An arginine on one of the target's helices is the landmark of this site, its long side chain offering a surface to rest against as well as a charged tip. The target is a putative hydrolase from Sphingobium, possibly one domain of it, and the binder is a nanobody, numbered sequentially. All structures and binding changes here are computed, not measured.

Target: MHPAFGQKLAGRDYVERPGAYAFILDAEGRLALIRPQAGRHFLPGGGIEAGETPTDCLLREIVEEMGWRGRVTAELGQATLFTQGIDGRCWTIRAHYFRADLIERLPMDGEHDCLWMAPSHAAPLLTRESDRWALGRFLLGRAD

Starting nanobody: EVQLVESGGGLVQAGGSLRLSCVASGITLEDNFTAWYRQPPGNERDWVATILEDKTDYADSVKGRFTVSRDNAKNTLYLQMNSLEPEDTATYYCWDSVANIWGQGTLVTVSS

In silico complex, binder last:
């Protein structure tokens, strides 16, 4: 059974949103975070589209968000997050977590600001509980 | 109400030992990613040690001297600090990933 985070609000409809997310380090050992708006930090990744594997989704999202071709190097696990978006819509996120590397910068800009920081500094900044949990697994060593 | 309460700090001579405790209420620490951070006087909060399940990790500056552990029955996180150095002087905080909250901190002062 995958760990679950957040709590469903009574009387609300939650929409399923399977997704894939990655921990990516640069040469200095800094972790990539995506900041779509001030005060909110997320892992690179997003919702899985029809016909995609989680890996397909992740590699597409790395291109879209960061402007890089990526490569998945390990699967780290899965988690469920019950959350509410900025617009009040309620989601059940089925998150797949991976380790990935950036392989080749593409001649395009990414969609979001990308920040690089020490992984231990990133932990309290990550907005999603499930991302914080997954970071712990990433920090503790083995890419499983 | 979710709370983390650190205790066990104090004044200690270099080379000495202290054991810090962090008691959680309102949440269960079992299986959570939990950690100790410290804030030296006039500096930013730095990571010290992490525990998730039975796995632990440490900042290089404390490796071999500090041990993080958790007692799930008591819902308590511990930091055993041995061979303390003046550079370990800081306010020590525990942190829980699920709630993303900090305790109030406990001051450790290591005299030379």
């Amino acid at each position: 059974m995958h760990p679950a985070f957040g709590q469903k609000l009574a009387g609300r409809d939650y929409v399923e949103r399977p997704g894939a997310y990655a921990f990516i380090l640069d040469a200095e050992g800094r972790l990539a975070l995506i900041r779509p708006q001030a005060g909110r930090h997320f892992l690179p990744g997003g919702g899985i589209e029809a016909g995609e594997t989680p890996t397909d989704c992740l590699l597409r999202e790395i291109v879209e968000e960061m402007g890089w071709r990526g490569r998945v190097t390990a699967e780290l696990g899965q988690a469920t997050l019950f959350t509410q978006g900025i617009d009040g819509r309620c989601w059940t996120i089925r998150a797949h977590y991976f380790r990935a590397d950036l392989i080749e910068r593409l001649p395009m800009d990414g969609e979001h600001d990308c920040l690089w920081m020490a992984p231990s500094h990133a932990a309290p900044l990550l907005t999603r509980e499930s991302d914080r949990w997954a970071l712990g697994r990433f920090l503790l060593g083995r890419a499983d | 109400e979710v709370q983390l309460v650190e205790s066990g700090g104090g004044l200690v001579q270099a080379g000495g030992s202290l054991r810090l405790s962090c008691v959680a209420s309102g949440i269960t620490l079992e299986d959570n990613f939990t950690a100790w951070y410290r804030q030296p006087p006039g500096n930013e909060r730095d990571w010290v040690a992490t525990i998730l399940e039975d796995k632990t990790d440490y900042a290089d500056s404390v490796k071999g001297r500090f041990t993080v552990s958790r007692d799930n029955a008591k819902n308590t996180l511990y930091l055993q600090m041995n061979s303390l150095e003046p550079e370990d002087t800081a306010t020590y905080y525990c942190w829980d990933s699920v709630a993303n909250i900090w305790g109030q901190g406990t001051l450790v002062t290591v005299s030379s």

That arginine is R132, and the nanobody's CDR3 meets it. Its framework covers the target's S120 and P124, CDR1 lies over G136, and CDR2 reaches R137 and L140. Every replacement below is in the nanobody and is compared with the baseline, the best design so far.

## D57N and N100S

In this model, D57N with N100S appears to leave binding unchanged. CDR2's D57 only grazes the target's L139 and L140, and asparagine finds no lasting contact. In CDR3, serine gives up packing on the target's P124 but keeps the hydrogen bond to its backbone and the contact with R132, which may be enough. The baseline stays.

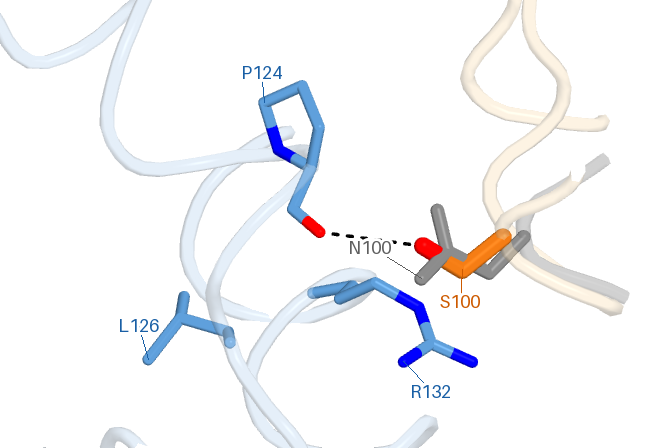
N100S near target P124, L126 and R132, with the old side chain gray, the new one orange and target residues blue. Dashes in these pictures mark polar contacts in a single prediction; the description keeps to bonds found in a majority of the models.

## F33E

For F33E, predicted binding is far lower. CDR1's phenylalanine rests on the target's A123, R132, L135 and G136, and the mutant has no reliable pose. A carboxylate is probably costly to bury on this largely nonpolar patch, even beside an arginine. F33 stays.

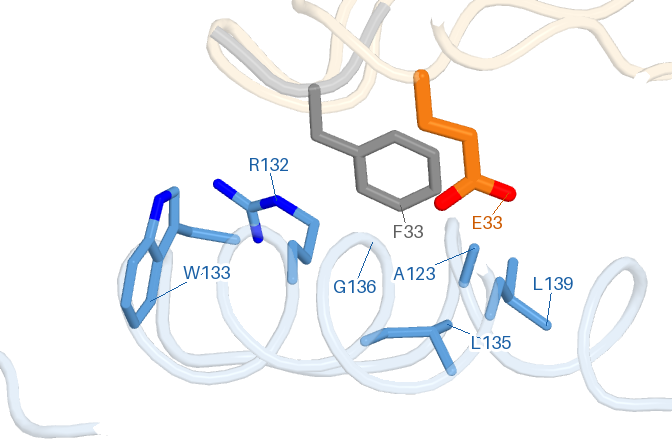
F33E with target A123, R132, L135 and G136.

## D57L

D57L is predicted to bind better than the baseline. Where aspartate only brushed the target, leucine settles against L139, L140 and A143, while the nanobody's V98 picks up target E129. Added nonpolar contact is a plausible reason, at least in this background. This mutant becomes the baseline.

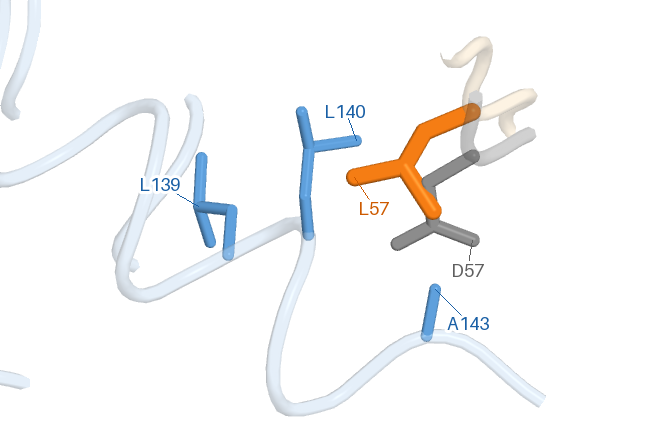
D57L with target L139, L140 and A143.

## T34M and D54G

The model suggests that T34M with D54G improves binding. Neither CDR1 position 34 nor CDR2 position 54 touches the target consistently, before or after, and the nanobody's L57 loses its packing on target L140. The contacts don't explain the gain, and neither replacement can be credited alone. Both carry forward.

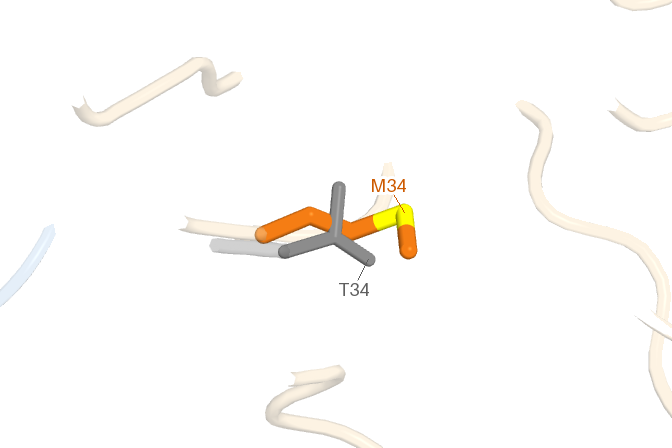
T34M, with no target residue close enough to draw.

## T50V

With T50V, computed binding is higher. Both residues pack against the target's L140, but valine trades a hydroxyl for a methyl, which should suit a leucine neighbor.

The wider interface shifts too, so the gain may not be purely local. The nanobody's F33 favors target L135 over A123 and R132, its Y37 moves its packing from P124 to S120, and its D46 gains a hydrogen bond to S120. V50 joins the baseline.

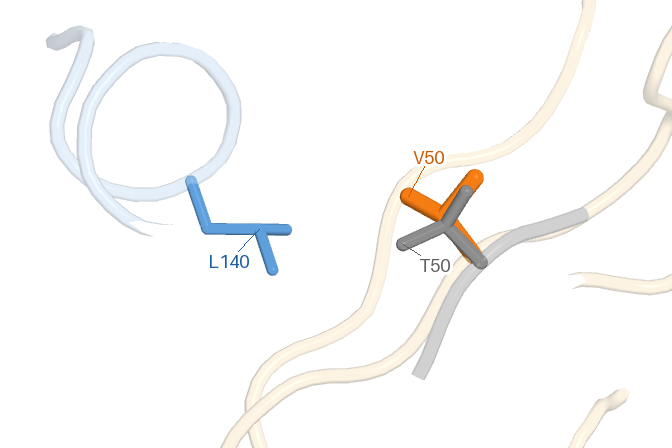
T50V with target L140.

## S97R

S97R is expected to bind less well than the baseline. This CDR3 position keeps its backbone hydrogen bond to the target's R132, and arginine adds a salt bridge to E129 and packing on R132 and W133. However, the nanobody's V98 loses its own backbone bond to R132, V50 leaves target L140, and L52 leaves R137. Fitting the larger side chain may disturb more than the new contacts repay. S97 stays.

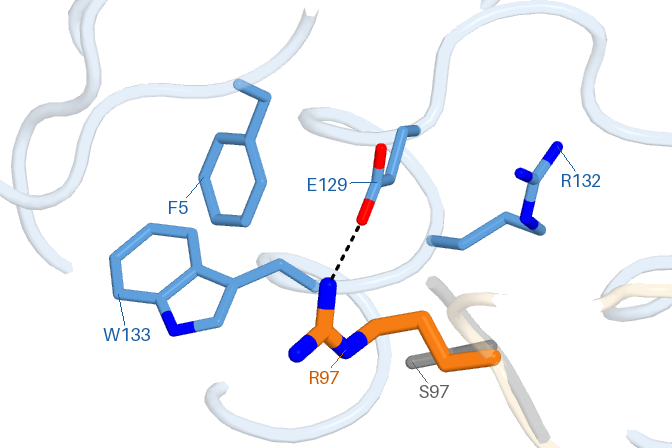
S97R with target E129, R132 and W133.

## L52F

L52F appears to make no difference to modelled binding. The ring keeps this CDR2 leucine's contacts with target G136, R137 and L140 and adds W133, while the nanobody's V50 loses L140. There seems to be room for bulk but no reward, and L52 stays.

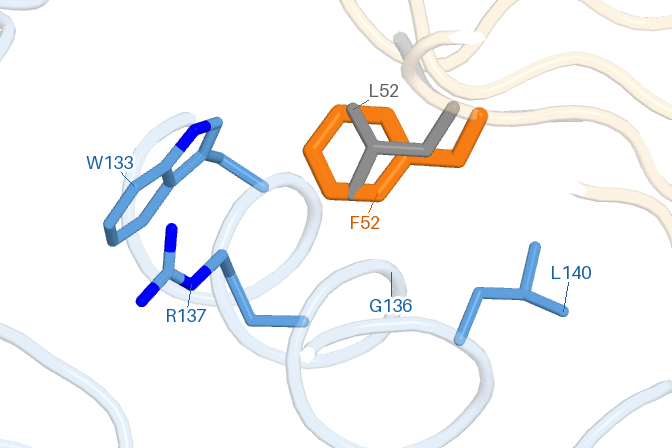
L52F with target W133, G136, R137 and L140.

## K55R

For K55R, predicted binding holds steady. Either long CDR2 side chain lies against the target's L140, and arginine adds a hydrogen bond to its backbone. That bond may merely replace one with water. The baseline keeps K55.

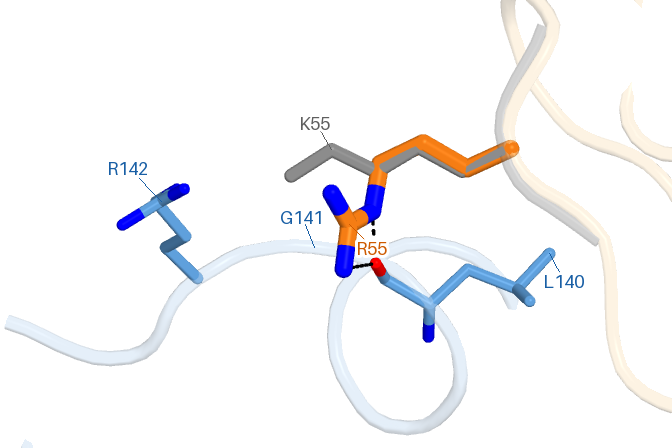
K55R with target L140, G141 and R142.

## L57V

L57V is predicted to match the baseline. By now L57 only skims the target's L139 and L140. Valine packs on L140 and A143, but the nanobody's V50 loses L140, so the changes may cancel. L57 stays.

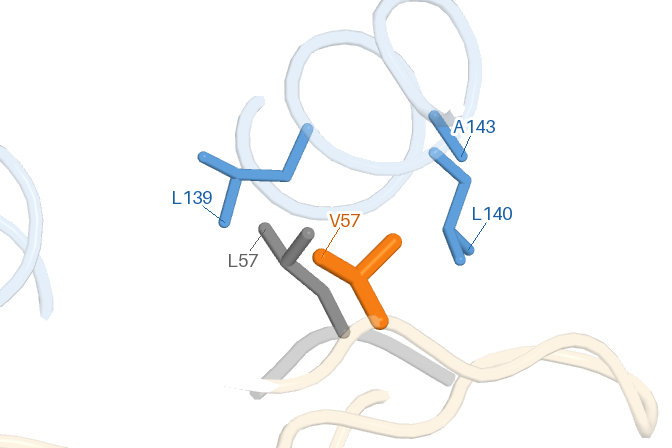
L57V with target L139, L140 and A143.

## L57K

In this model, L57K leaves binding about where it was. Lysine touches the target's L139 and L140 as lightly as leucine does, and its charge can presumably stay in water. The baseline is unchanged.

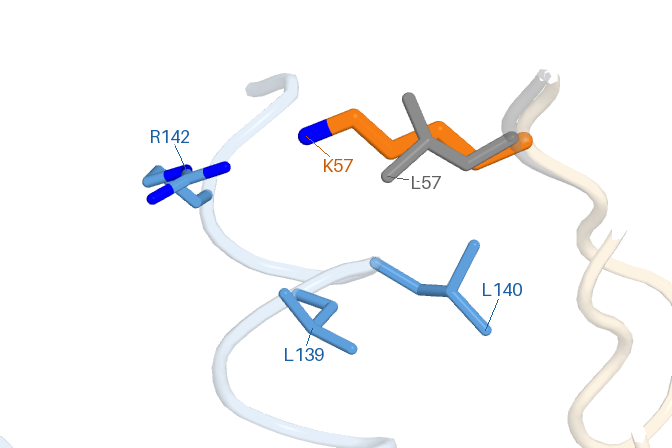
L57K with target L139, L140 and R142.

## L57G and S97N

For L57G with S97N, computed binding is lower. Glycine keeps only a faint touch on the target's L140, while asparagine retains the backbone bond to R132 and adds packing there. The loss with S97R makes position 97 a suspect, but this pair can't separate the effects. Neither is kept.

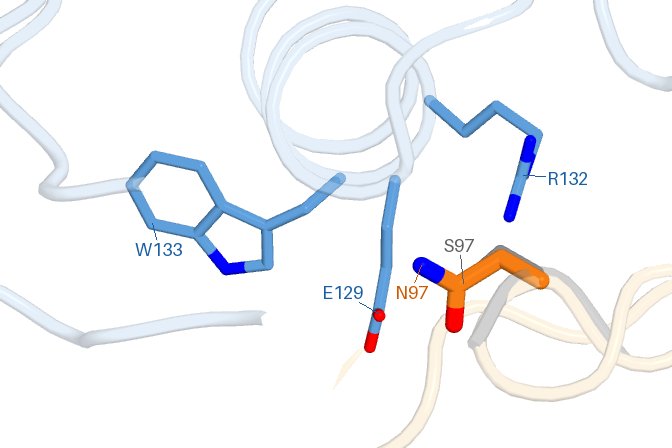
S97N with target E129, R132 and W133.

## F33W

F33W is expected to fall short of the baseline. Phenylalanine now sits on the target's L135, G136 and L139. Tryptophan keeps these and adds A123, R132 and a hydrogen bond to the R132 backbone, but the nanobody's V50 comes off L140. The larger ring may prop the surfaces apart. F33 stays.

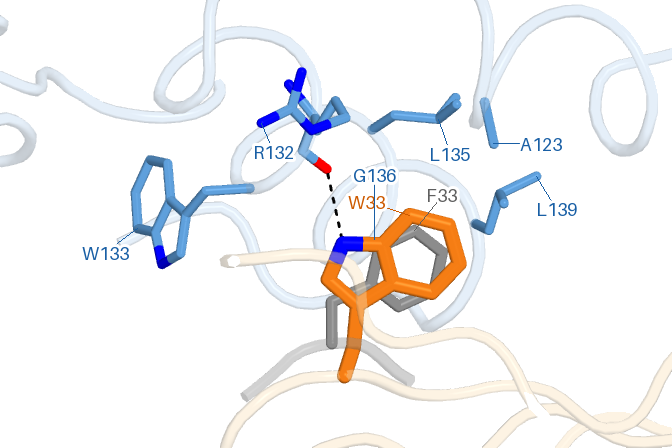
F33W with target A123, R132, L135, G136 and L139.

## F33Y and L57W

The model has F33Y with L57W binding far worse. No dependable pose emerges, so there are no new contacts to inspect. Tyrosine could force a hydroxyl into the patch around target L135 and G136, or tryptophan could crowd L139 and L140, but neither is isolated. Both are dropped.

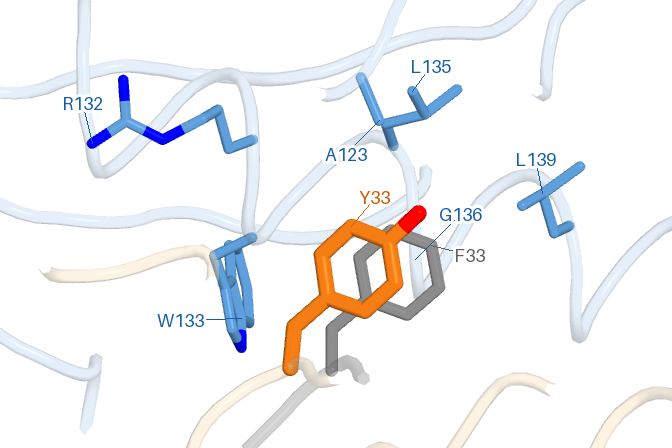
F33Y with target L135, G136 and L139.

## T56I

With T56I, predicted binding is level. Both residues at this CDR2 position merely graze the target's L140, so the greasier side chain probably has little to bury. T56 stays.

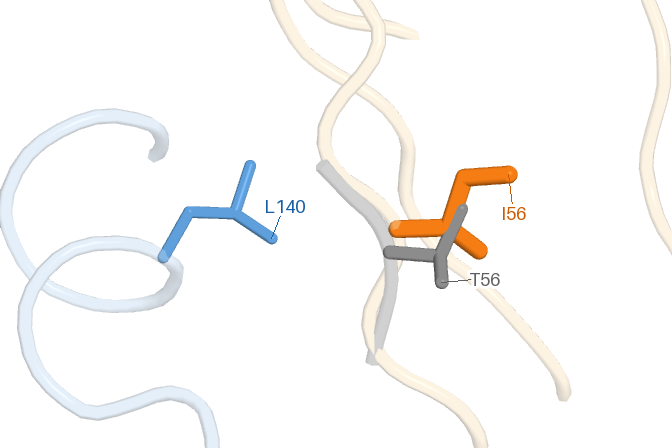
T56I with target L140.

## L57D

L57D is predicted to bind about as well as the baseline. The restored aspartate brushes the target's L139 and L140 just as leucine does, though the nanobody's L52 loses L140. Leucine's earlier advantage apparently depended on its background, fading as its packing loosened with the later replacements. L57 remains.

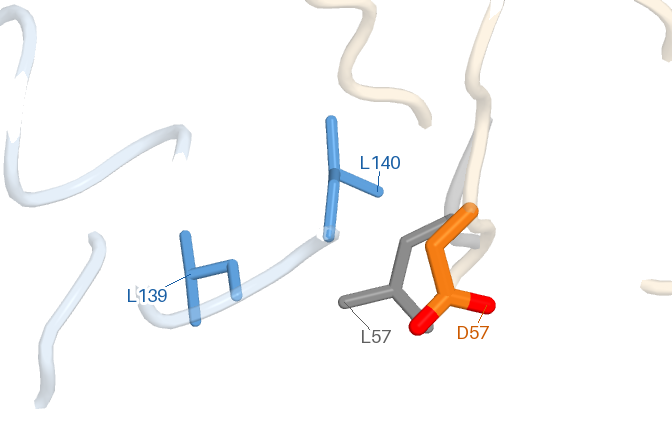
L57D with target L139 and L140.

## F33E on the current baseline

In this model, F33E again leaves the nanobody far worse at binding. Phenylalanine's contacts with target L135, G136 and L139 give way to an uncertain pose. The gains elsewhere apparently can't compensate for a charge here, and F33 stays.

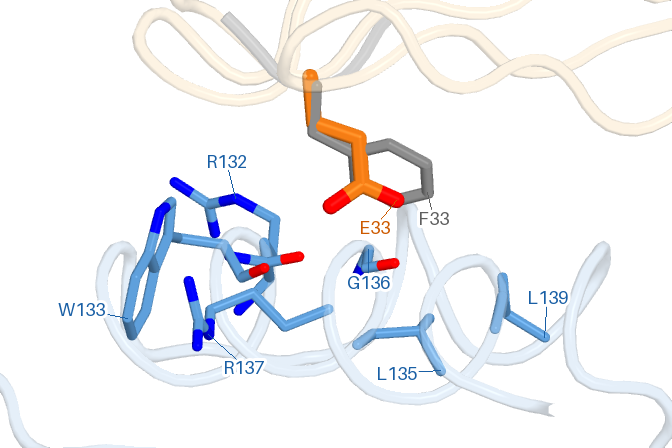
F33E laid onto the earlier design's pose, with target L135, G136 and L139.

## L52G

For L52G, computed binding is about the same. Leucine's packing on target G136, R137 and L140 shrinks to a slight touch on L140, while the nanobody's E53 regains the salt bridge to R137 it had at the start. That may offset the loss. L52 stays.

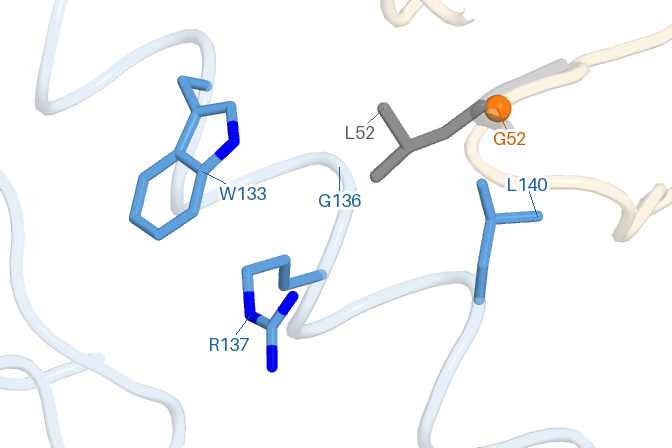
L52G with target G136, R137 and L140.

## What this target wants

The best design carries T34M, T50V, D54G and D57L. It is predicted to bind far better than the start, with a confidently modelled interface.

Final nanobody: EVQLVESGGGLVQAGGSLRLSCVASGITLEDNFMAWYRQPPGNERDWVAVILEGKTLYADSVKGRFTVSRDNAKNTLYLQMNSLEPEDTATYYCWDSVANIWGQGTLVTVSS

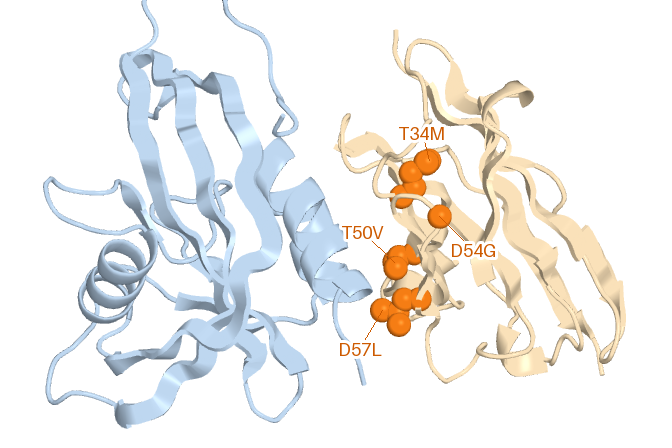
The final complex, with the target pale blue, the nanobody pale orange and side chains that differ from the start as orange spheres.

The predictions favor phenylalanine at nanobody position 33, over the target's L135, G136 and L139. Glycine has no side chain, so a flat ring can lie close to the helix there. They also favor valine over threonine at 50, against target L140, and a small serine at 97, where the backbones of S97 and V98 hydrogen-bond to target R132.

The nanobody's Y37, D46 and W47 meet the target around S120, and its W95, N100 and W102 cover P124. Of these, only N100 is varied, so their importance is inferred from contacts. Nanobody positions 52, 55, 56 and 57 are tolerant in the final background, and M34 and G54 are supported only as a pair.

The predictions argue against a negative charge or a larger ring at 33, and against arginine at 97. Extra contacts at one position are a poor guide here, especially when the nanobody gives up its hold on R132 or L140 elsewhere.